# Reshaping a minibinder against a Fur family regulator

The target is a Fur family transcriptional regulator from Bacteroidales, and the sequence used here may cover just one domain. The binding site spans a helical surface, the strands beside it and nearby loops.

Target sequence: MKPNDILAQHDVKKTLSRIALIKALQTSEQPLSENEIREQMLDQYDRITFYRNIQTLSESGILHRIVIDNTHVKYALNCCEKEHHHAIDHVHFYCKKCGKTICLDQVPVQQYPLPEGFRLEECDVVIKGLCKDCPGGHNA

Starting binder, 64 residues: GKKLKKKLEKAFLKKAKKIFKKEKKKGPYAIGEAFFNAVKIALDLGFDEAVNKIYEAWAEIANQ

This is the structural model for those sequences.
């Protein structure tokens, strides 16, 4: 789906920076950090504009944040074809060696029983380890 | 005017740093939420110039 169509479907005003941001996330087909998005946007990147767009696109349901650790945050589009499985539940793998984050679309988030009095609002799972491209700790 | 806006932005940044230090004690998720909330408020108030400083404060405080 084209970035313009995504913006229109969510009633979000089309801007060049929003189109560029969505395109960067589509092209990667993986969650990206702010720095990785900046690298793909090159001259089109401005930090103030970036955070304004993240705010708007997140509130509209176009993208979401994945907190890996402290200031290590990744961004991903919500347009997964498996939307009927878990609109608010996500499983991601973070490779500690290469830094890539992989969406595990075929790994369901399990329903964990909560103690009495607890109410589930969202469940985000980040699995951390070494990906298949980094077996045995490549030294690169 | 412009002098008042800069004074308010500086006060907002000072408050944000105080919140970040408090939220860091709760864990990495809490300080991250505080950061995004601070940026949201700053942008809503037109404090665009403060956003970079809020980011720098987040990075500094979250990492020690």
């Amino acid at each position: 789906m084209k970035p313009n169509d995504i913006l229109a479907q969510h009633d979000v005003k089309k801007t060049l920076s929003r189109i560029a941001l969505i395109k960067a996330l589509q092209t990667s087909e993986q969650p990206l950090s702010e720095n990785e998005i900046r690298e793909q946007m090159l001259d089109q990147y401005d930090r103030i504009t970036f955070y304004r767009n993240i705010q708007t696109l997140s509130e509209s349901g176009i993208l979401h944040r994945i907190v890996i650790d402290n200031t290590h945050v990744k961004y991903a589009l919500n347009c997964c074809e498996k939307e009927h499985h878990h609109a608010i539940d996500h499983v991601h793998f973070y490779c500690k060696k290469c830094g890539k984050t992989i969406c595990l679309d075929q790994v369901p988030v399990q329903q964990y029983p909560l103690p009495e009095g607890f109410r589930l609002e969202e469940c985000d799972v980040v699995i951390k380890g070494l990906c298949k491209d980094c077996p045995g700790g490549h030294n690169a | 005017g412009k002098k008042l806006k800069k004074k308010l932005e500086k006060a907002f940044l000072k408050k944000a740093k105080k919140i970040f230090k408090k939220e860091k004690k709760k864990g990495p998720y809490a300080i991250g939420e505080a950061f995004f909330n601070a940026v949201k408020i700053a942008l809503d108030l037109g404090f665009d110039e403060a956003v970079n400083k809020i980011y720098e404060a987040w990075a500094e405080i979250a990492n020690q």

All structures and outcomes here are computed rather than measured, so every effect on binding is a prediction.

At the center of the site, target Y51 is surrounded by F35, F36, V39 and L43 from the binder's second helix and Y55 from its third. Binder F36 also reaches the target's strands at R65, V73 and Y75, while binder W58 lies against target T71 and V73. Salt bridges join binder E33, K40 and D48 to target R65, E59 and R52, respectively. Each round is built on, and compared with, the best design so far, called the parent sequence.

1. E33→Y, in helix 2, leaves predicted affinity about the same. The glutamate's salt bridge with target R65 gives way to a tyrosine contact with target V67, and binder P28 and I31 pick up contacts with target N70. These gains may offset the lost charge pair. The parent sequence keeps E33.

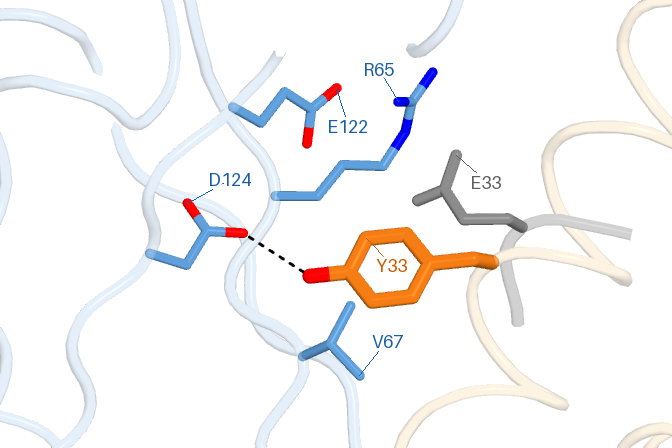
E33→Y near target R65, V67, E122 and D124, with the old side chain in gray, the new one in orange and target residues in blue. Each close-up shows one of several predicted models, with close polar atoms joined by dashes; a bond that most other predictions lack is treated as absent in the text.

2. With F35→V in helix 2, predicted affinity falls sharply. Phenylalanine rests against target Y51, whereas the valine variant cannot be placed reliably on the target. A short, branched side chain probably lacks the reach to cover that ring. F35 stays.

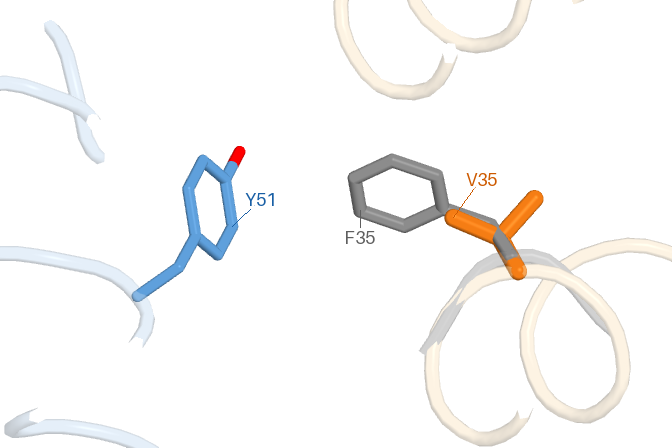
F35→V beside target Y51, with the variant laid onto the earlier design's pose.

3. A11→K makes no appreciable difference to predicted affinity. The position is in helix 1, and neither alanine nor lysine keeps up a contact with the target, which likely explains why the added charge matters so little. The replacement is not kept.

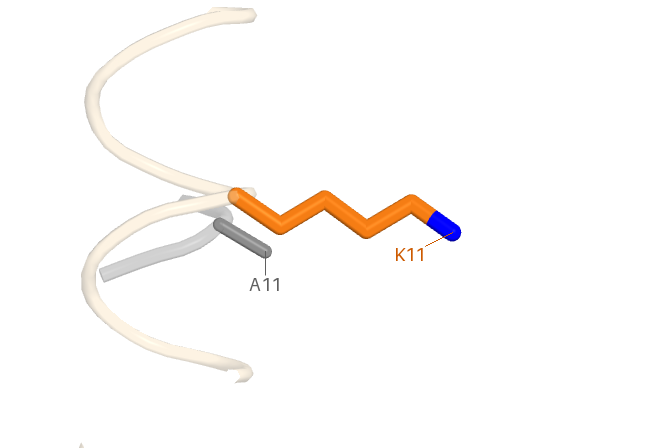
A11→K, with no target residue close enough to be drawn.

4. W58→Q, in helix 3, brings a large fall in predicted affinity. Tryptophan covers target T71 and V73, and with glutamine no dependable binding arrangement emerges. A flexible, polar amide seems a poor substitute for a broad ring against these methyl-bearing side chains. W58 remains.

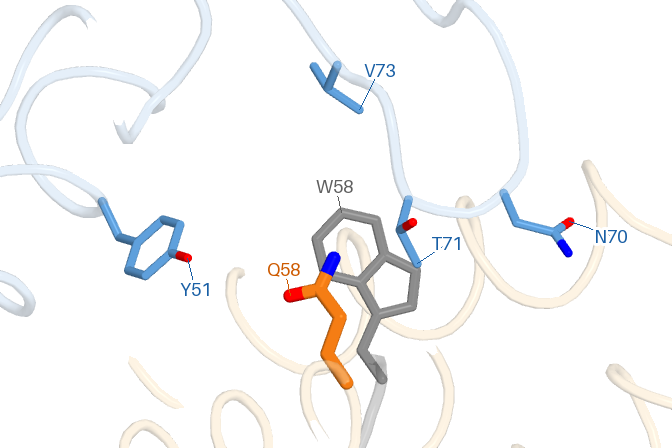
W58→Q with target Y51, N70, T71 and V73.

5. This round makes K40→I in helix 2, and predicted affinity falls. Lysine runs along target Q55 and pairs with target E59, while the isoleucine variant's placement is uncertain. This polar patch may be ill suited to a branched hydrocarbon. The lysine is retained.

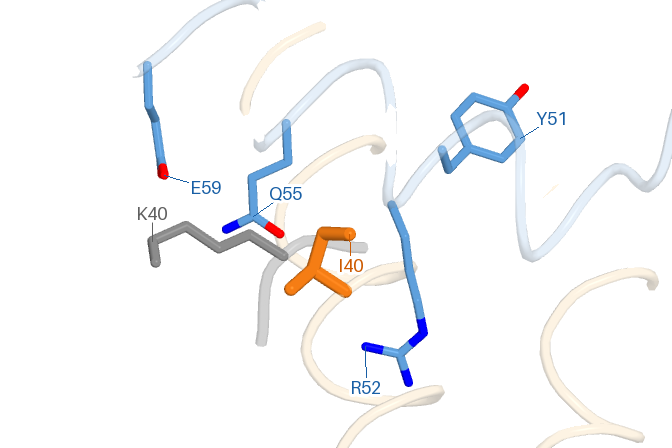
K40→I with target Y51, R52, Q55 and E59.

6. When V39→W in helix 2 joins A62→H in helix 3, predicted affinity falls steeply. In the parent sequence, valine sits against target Y51 and alanine only grazes target N70 and T71. The variant has no trustworthy bound position. Both replacements add bulk, so crowding is plausible, but their effects cannot be separated. Neither is kept.

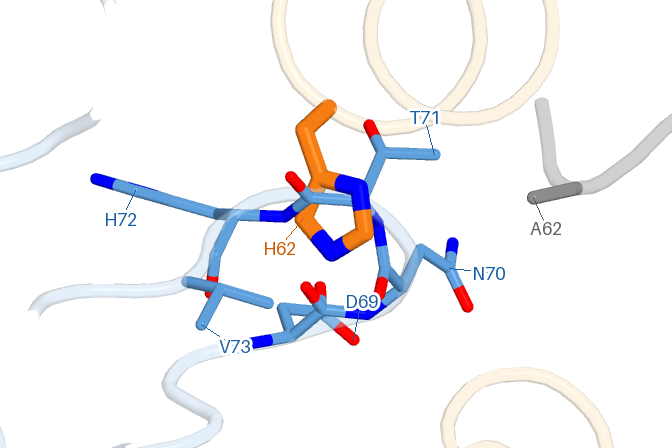
A62→H laid onto the earlier design's pose, beside target D69, N70, T71, H72 and V73.

7. A62→L makes predicted affinity fall a long way. Alanine just reaches the target loop at N70 and T71, and with leucine the complex becomes too uncertain to assign contacts. That light touch may mean there is room for a methyl group and little more. A62 stays.

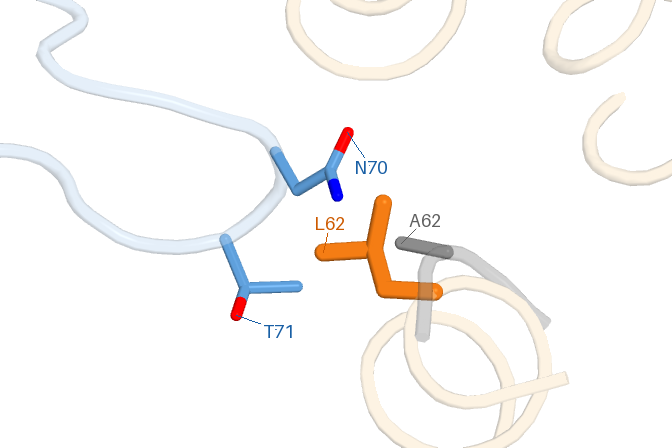
A62→L laid onto the earlier design's pose, next to target N70 and T71.

8. With I31→Y in helix 2 and E56→D in helix 3, predicted affinity rises. Neither old residue has a lasting target contact. Now the tyrosine lies against target N70, and the aspartate brushes target R47. A ring over the loop's amide and an acid near an arginine could each help, so neither gets sole credit. Both enter the parent sequence.

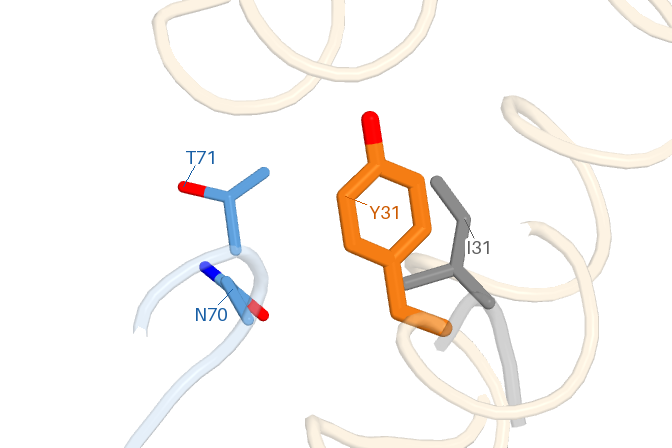
I31→Y beside target N70 and T71.

9. After W58→F, predicted affinity falls sharply. Tryptophan spans target T71 and V73, but the phenylalanine variant finds no well-defined fit. Together with round 4, this suggests that being aromatic is not enough, and that tryptophan's size or shape matters. The parent sequence is unchanged.

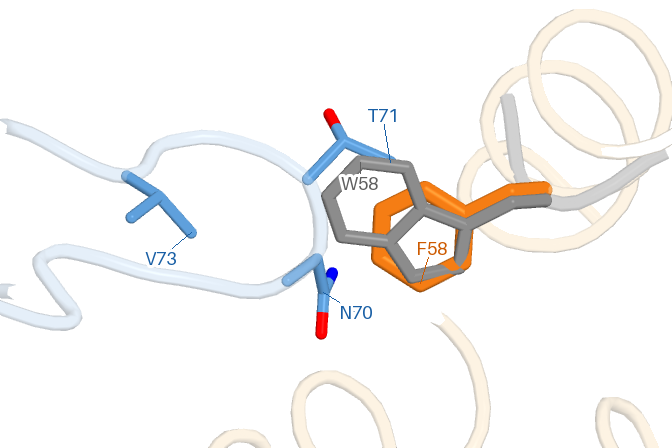
W58→F with target N70, T71 and V73.

10. A62→L, now in the parent sequence carrying Y31 and D56, produces a large fall in predicted affinity. As before, alanine skims target N70 and T71, and leucine leaves the binder without a reliable placement. The replacements from round 8 apparently make no extra room here, and alanine is retained.

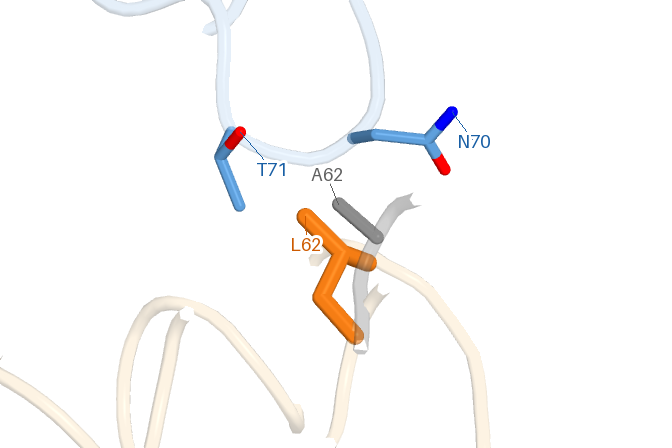
A62→L beside target N70 and T71.

11. G32→A, in helix 2, produces a large rise in predicted affinity. Glycine makes only glancing contact with target N70, while alanine settles against target V67. Its methyl group probably fills a small hydrophobic gap, and alanine's greater preference for helices may also steady the binder. A32 is carried forward.

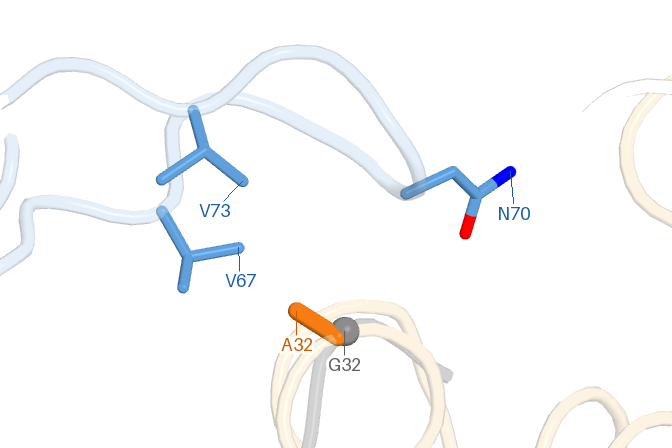
G32→A with target V67, N70 and V73.

12. With F36→Y in helix 2, predicted affinity holds steady. Both rings nestle among target Y51, R65, V73 and Y75. Tyrosine adds a hydrogen bond to target Y75, but the one between binder D44 and target Q55 disappears. The shared ring seems to do most of the work, and a new hydrogen bond may only repay the cost of removing water from the hydroxyl. F36 stays.

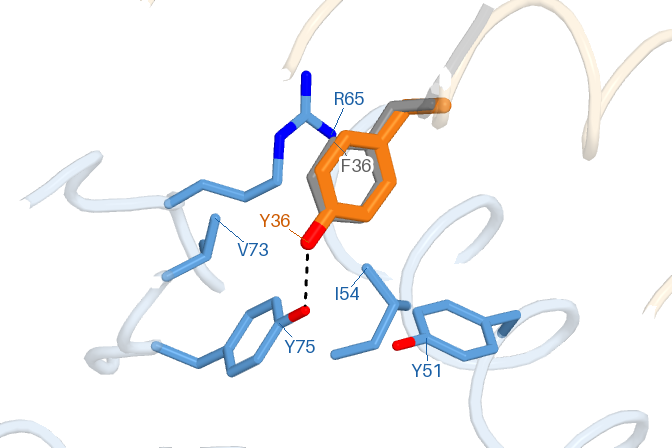
F36→Y among target Y51, I54, R65, V73 and Y75.

13. P28→N and Y29→N, early in helix 2, together make predicted affinity fall steeply. Proline lies against target D69 and N70; its replacement keeps the D69 contact and hydrogen bonds to the N70 backbone. Tyrosine covers target V67 and hydrogen bonds to target E122, whereas asparagine scarcely reaches V67. Elsewhere, binder A62 gains contact with target N70, but binder E33 and D44 lose their links to target R65 and Q55. Lost ring coverage or lost proline rigidity could be responsible. Neither replacement is kept.

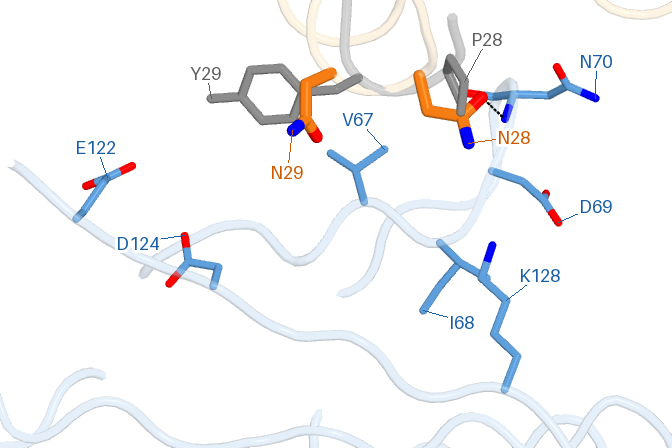
P28→N and Y29→N with nearby target residues, including V67, D69, N70 and E122.

14. This round combines F36→V and L43→Y in helix 2, and predicted affinity falls heavily. In the parent sequence, F36 bridges target Y51 and the strands, and L43 meets target Y51 and R52. How the variant would sit is unclear. Removing the central ring is a plausible cause, although the tyrosine could also contribute. Both are set aside.

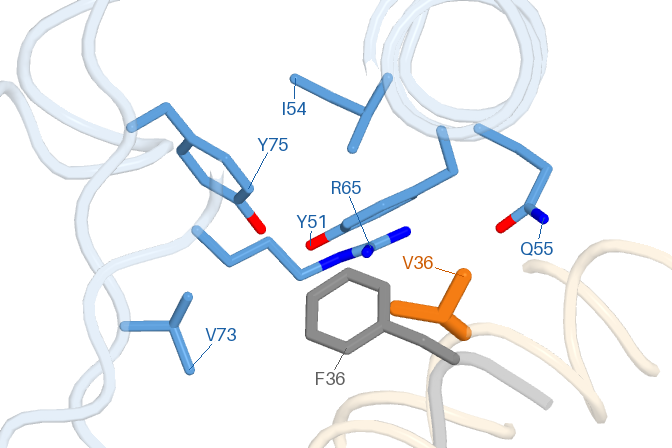
F36→V among target Y51, I54, Q55, R65, V73 and Y75.

15. D44→Y, in helix 2, leaves predicted affinity essentially unchanged. Aspartate hydrogen bonds to target Q55, and tyrosine finds no steady partner. The bond appears to be worth little, as is common where water can take over. The parent sequence keeps D44.

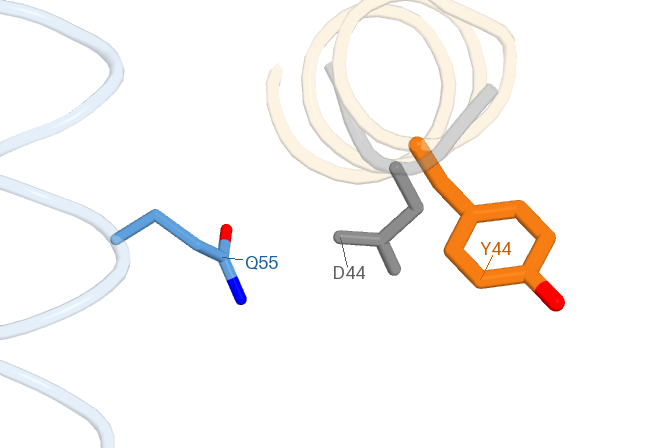
D44→Y near target Q55.

16. With D44→E, predicted affinity stays about level. The longer acid keeps the charge but trades the hydrogen bond to target Q55 for a faint contact. This again suggests that the bond is dispensable, and the replacement is not adopted.

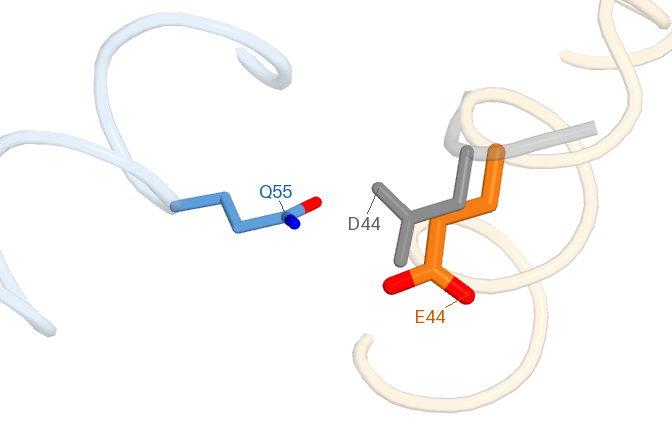
D44→E near target Q55.

17. K40→R has little effect on predicted affinity. Arginine still lies along target Q55 but lacks lysine's salt bridge with target E59. Losing that bridge is therefore unlikely to explain round 5 by itself; a long, positively charged side chain may matter more than the exact pairing. K40 stays.

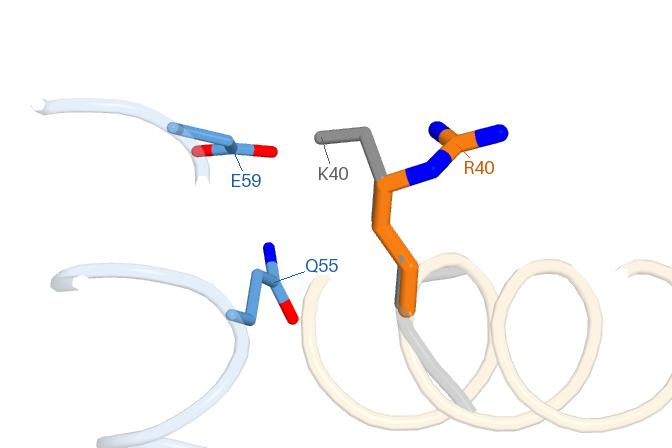
K40→R with target Q55 and E59.

18. L43→F makes predicted affinity rise. Phenylalanine preserves leucine's contacts with target Y51 and R52 and extends to target I48, which binder N52 now meets too. Binder V39, D44 and D48 lose their respective contacts with target Y51, Q55 and I48. The flat ring's broader coverage of the helical surface seems to outweigh those losses. F43 joins the parent sequence.

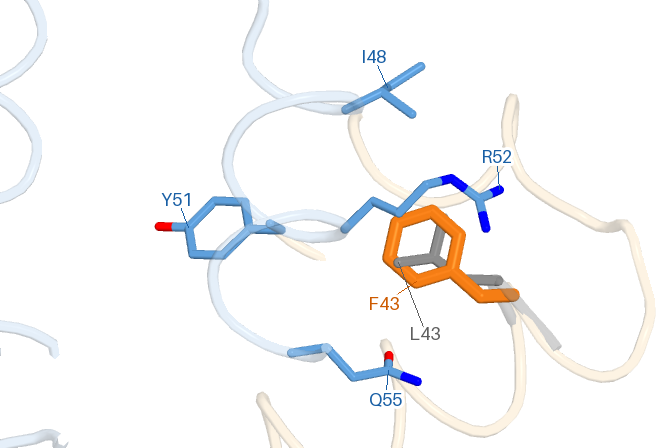
L43→F with target I48, Y51, R52 and Q55.

19. With F43→W, predicted affinity falls. Tryptophan keeps the contact with target R52 but leaves I48 and Y51 for Q55, and binder N52 also loses target I48. The larger ring probably fits the hydrophobic patch poorly and shifts toward more polar surface. F43 is retained.

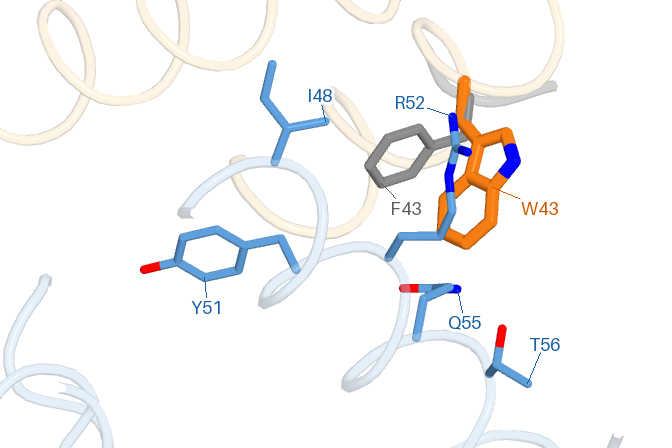
F43→W with target I48, Y51, R52, Q55 and T56.

The best design overall comes from round 18. It carries I31→Y, G32→A, L43→F and E56→D, and its predicted affinity is far above that of the start. Its interface is modeled with confidence and includes a salt bridge between binder D56 and target R47.

Final binder: GKKLKKKLEKAFLKKAKKIFKKEKKKGPYAYAEAFFNAVKIAFDLGFDEAVNKIYDAWAEIANQ

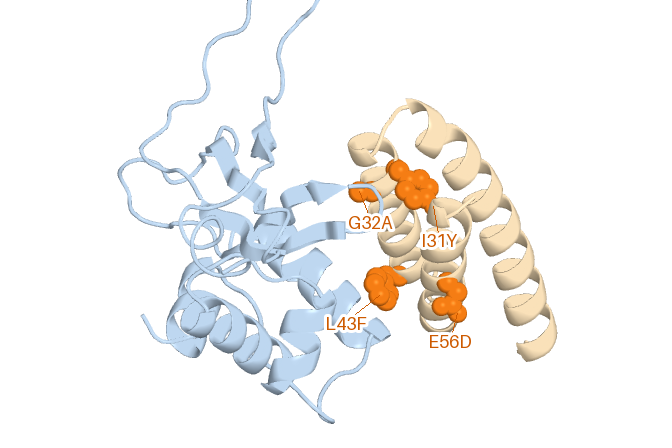
The whole final complex, with the target in pale blue, the binder in pale orange and the side chains that differ from the start as orange spheres.

For this target, the predictions favor an aromatic cluster around target Y51, supplied by binder F35, F36, F43 and Y55. Ring size matters: position 36 accepts tyrosine, but position 43 prefers phenylalanine to both leucine and tryptophan. Against the target's strands and loop, they favor tryptophan at binder position 58, alanine at 32 and 62, and keeping the P28 and Y29 pair. Binder Y31 and D56 are favored together, though their separate contributions are unknown.

The polar contacts look more forgiving. Binder position 40 suits lysine or arginine, and positions 33 and 44 tolerate the replacements tried. The changes to avoid, by these predictions, are shrinking the rings at 35 or 58, enlarging the side chain at 62, leaving glycine at 32 and putting a branched hydrophobic residue at 40.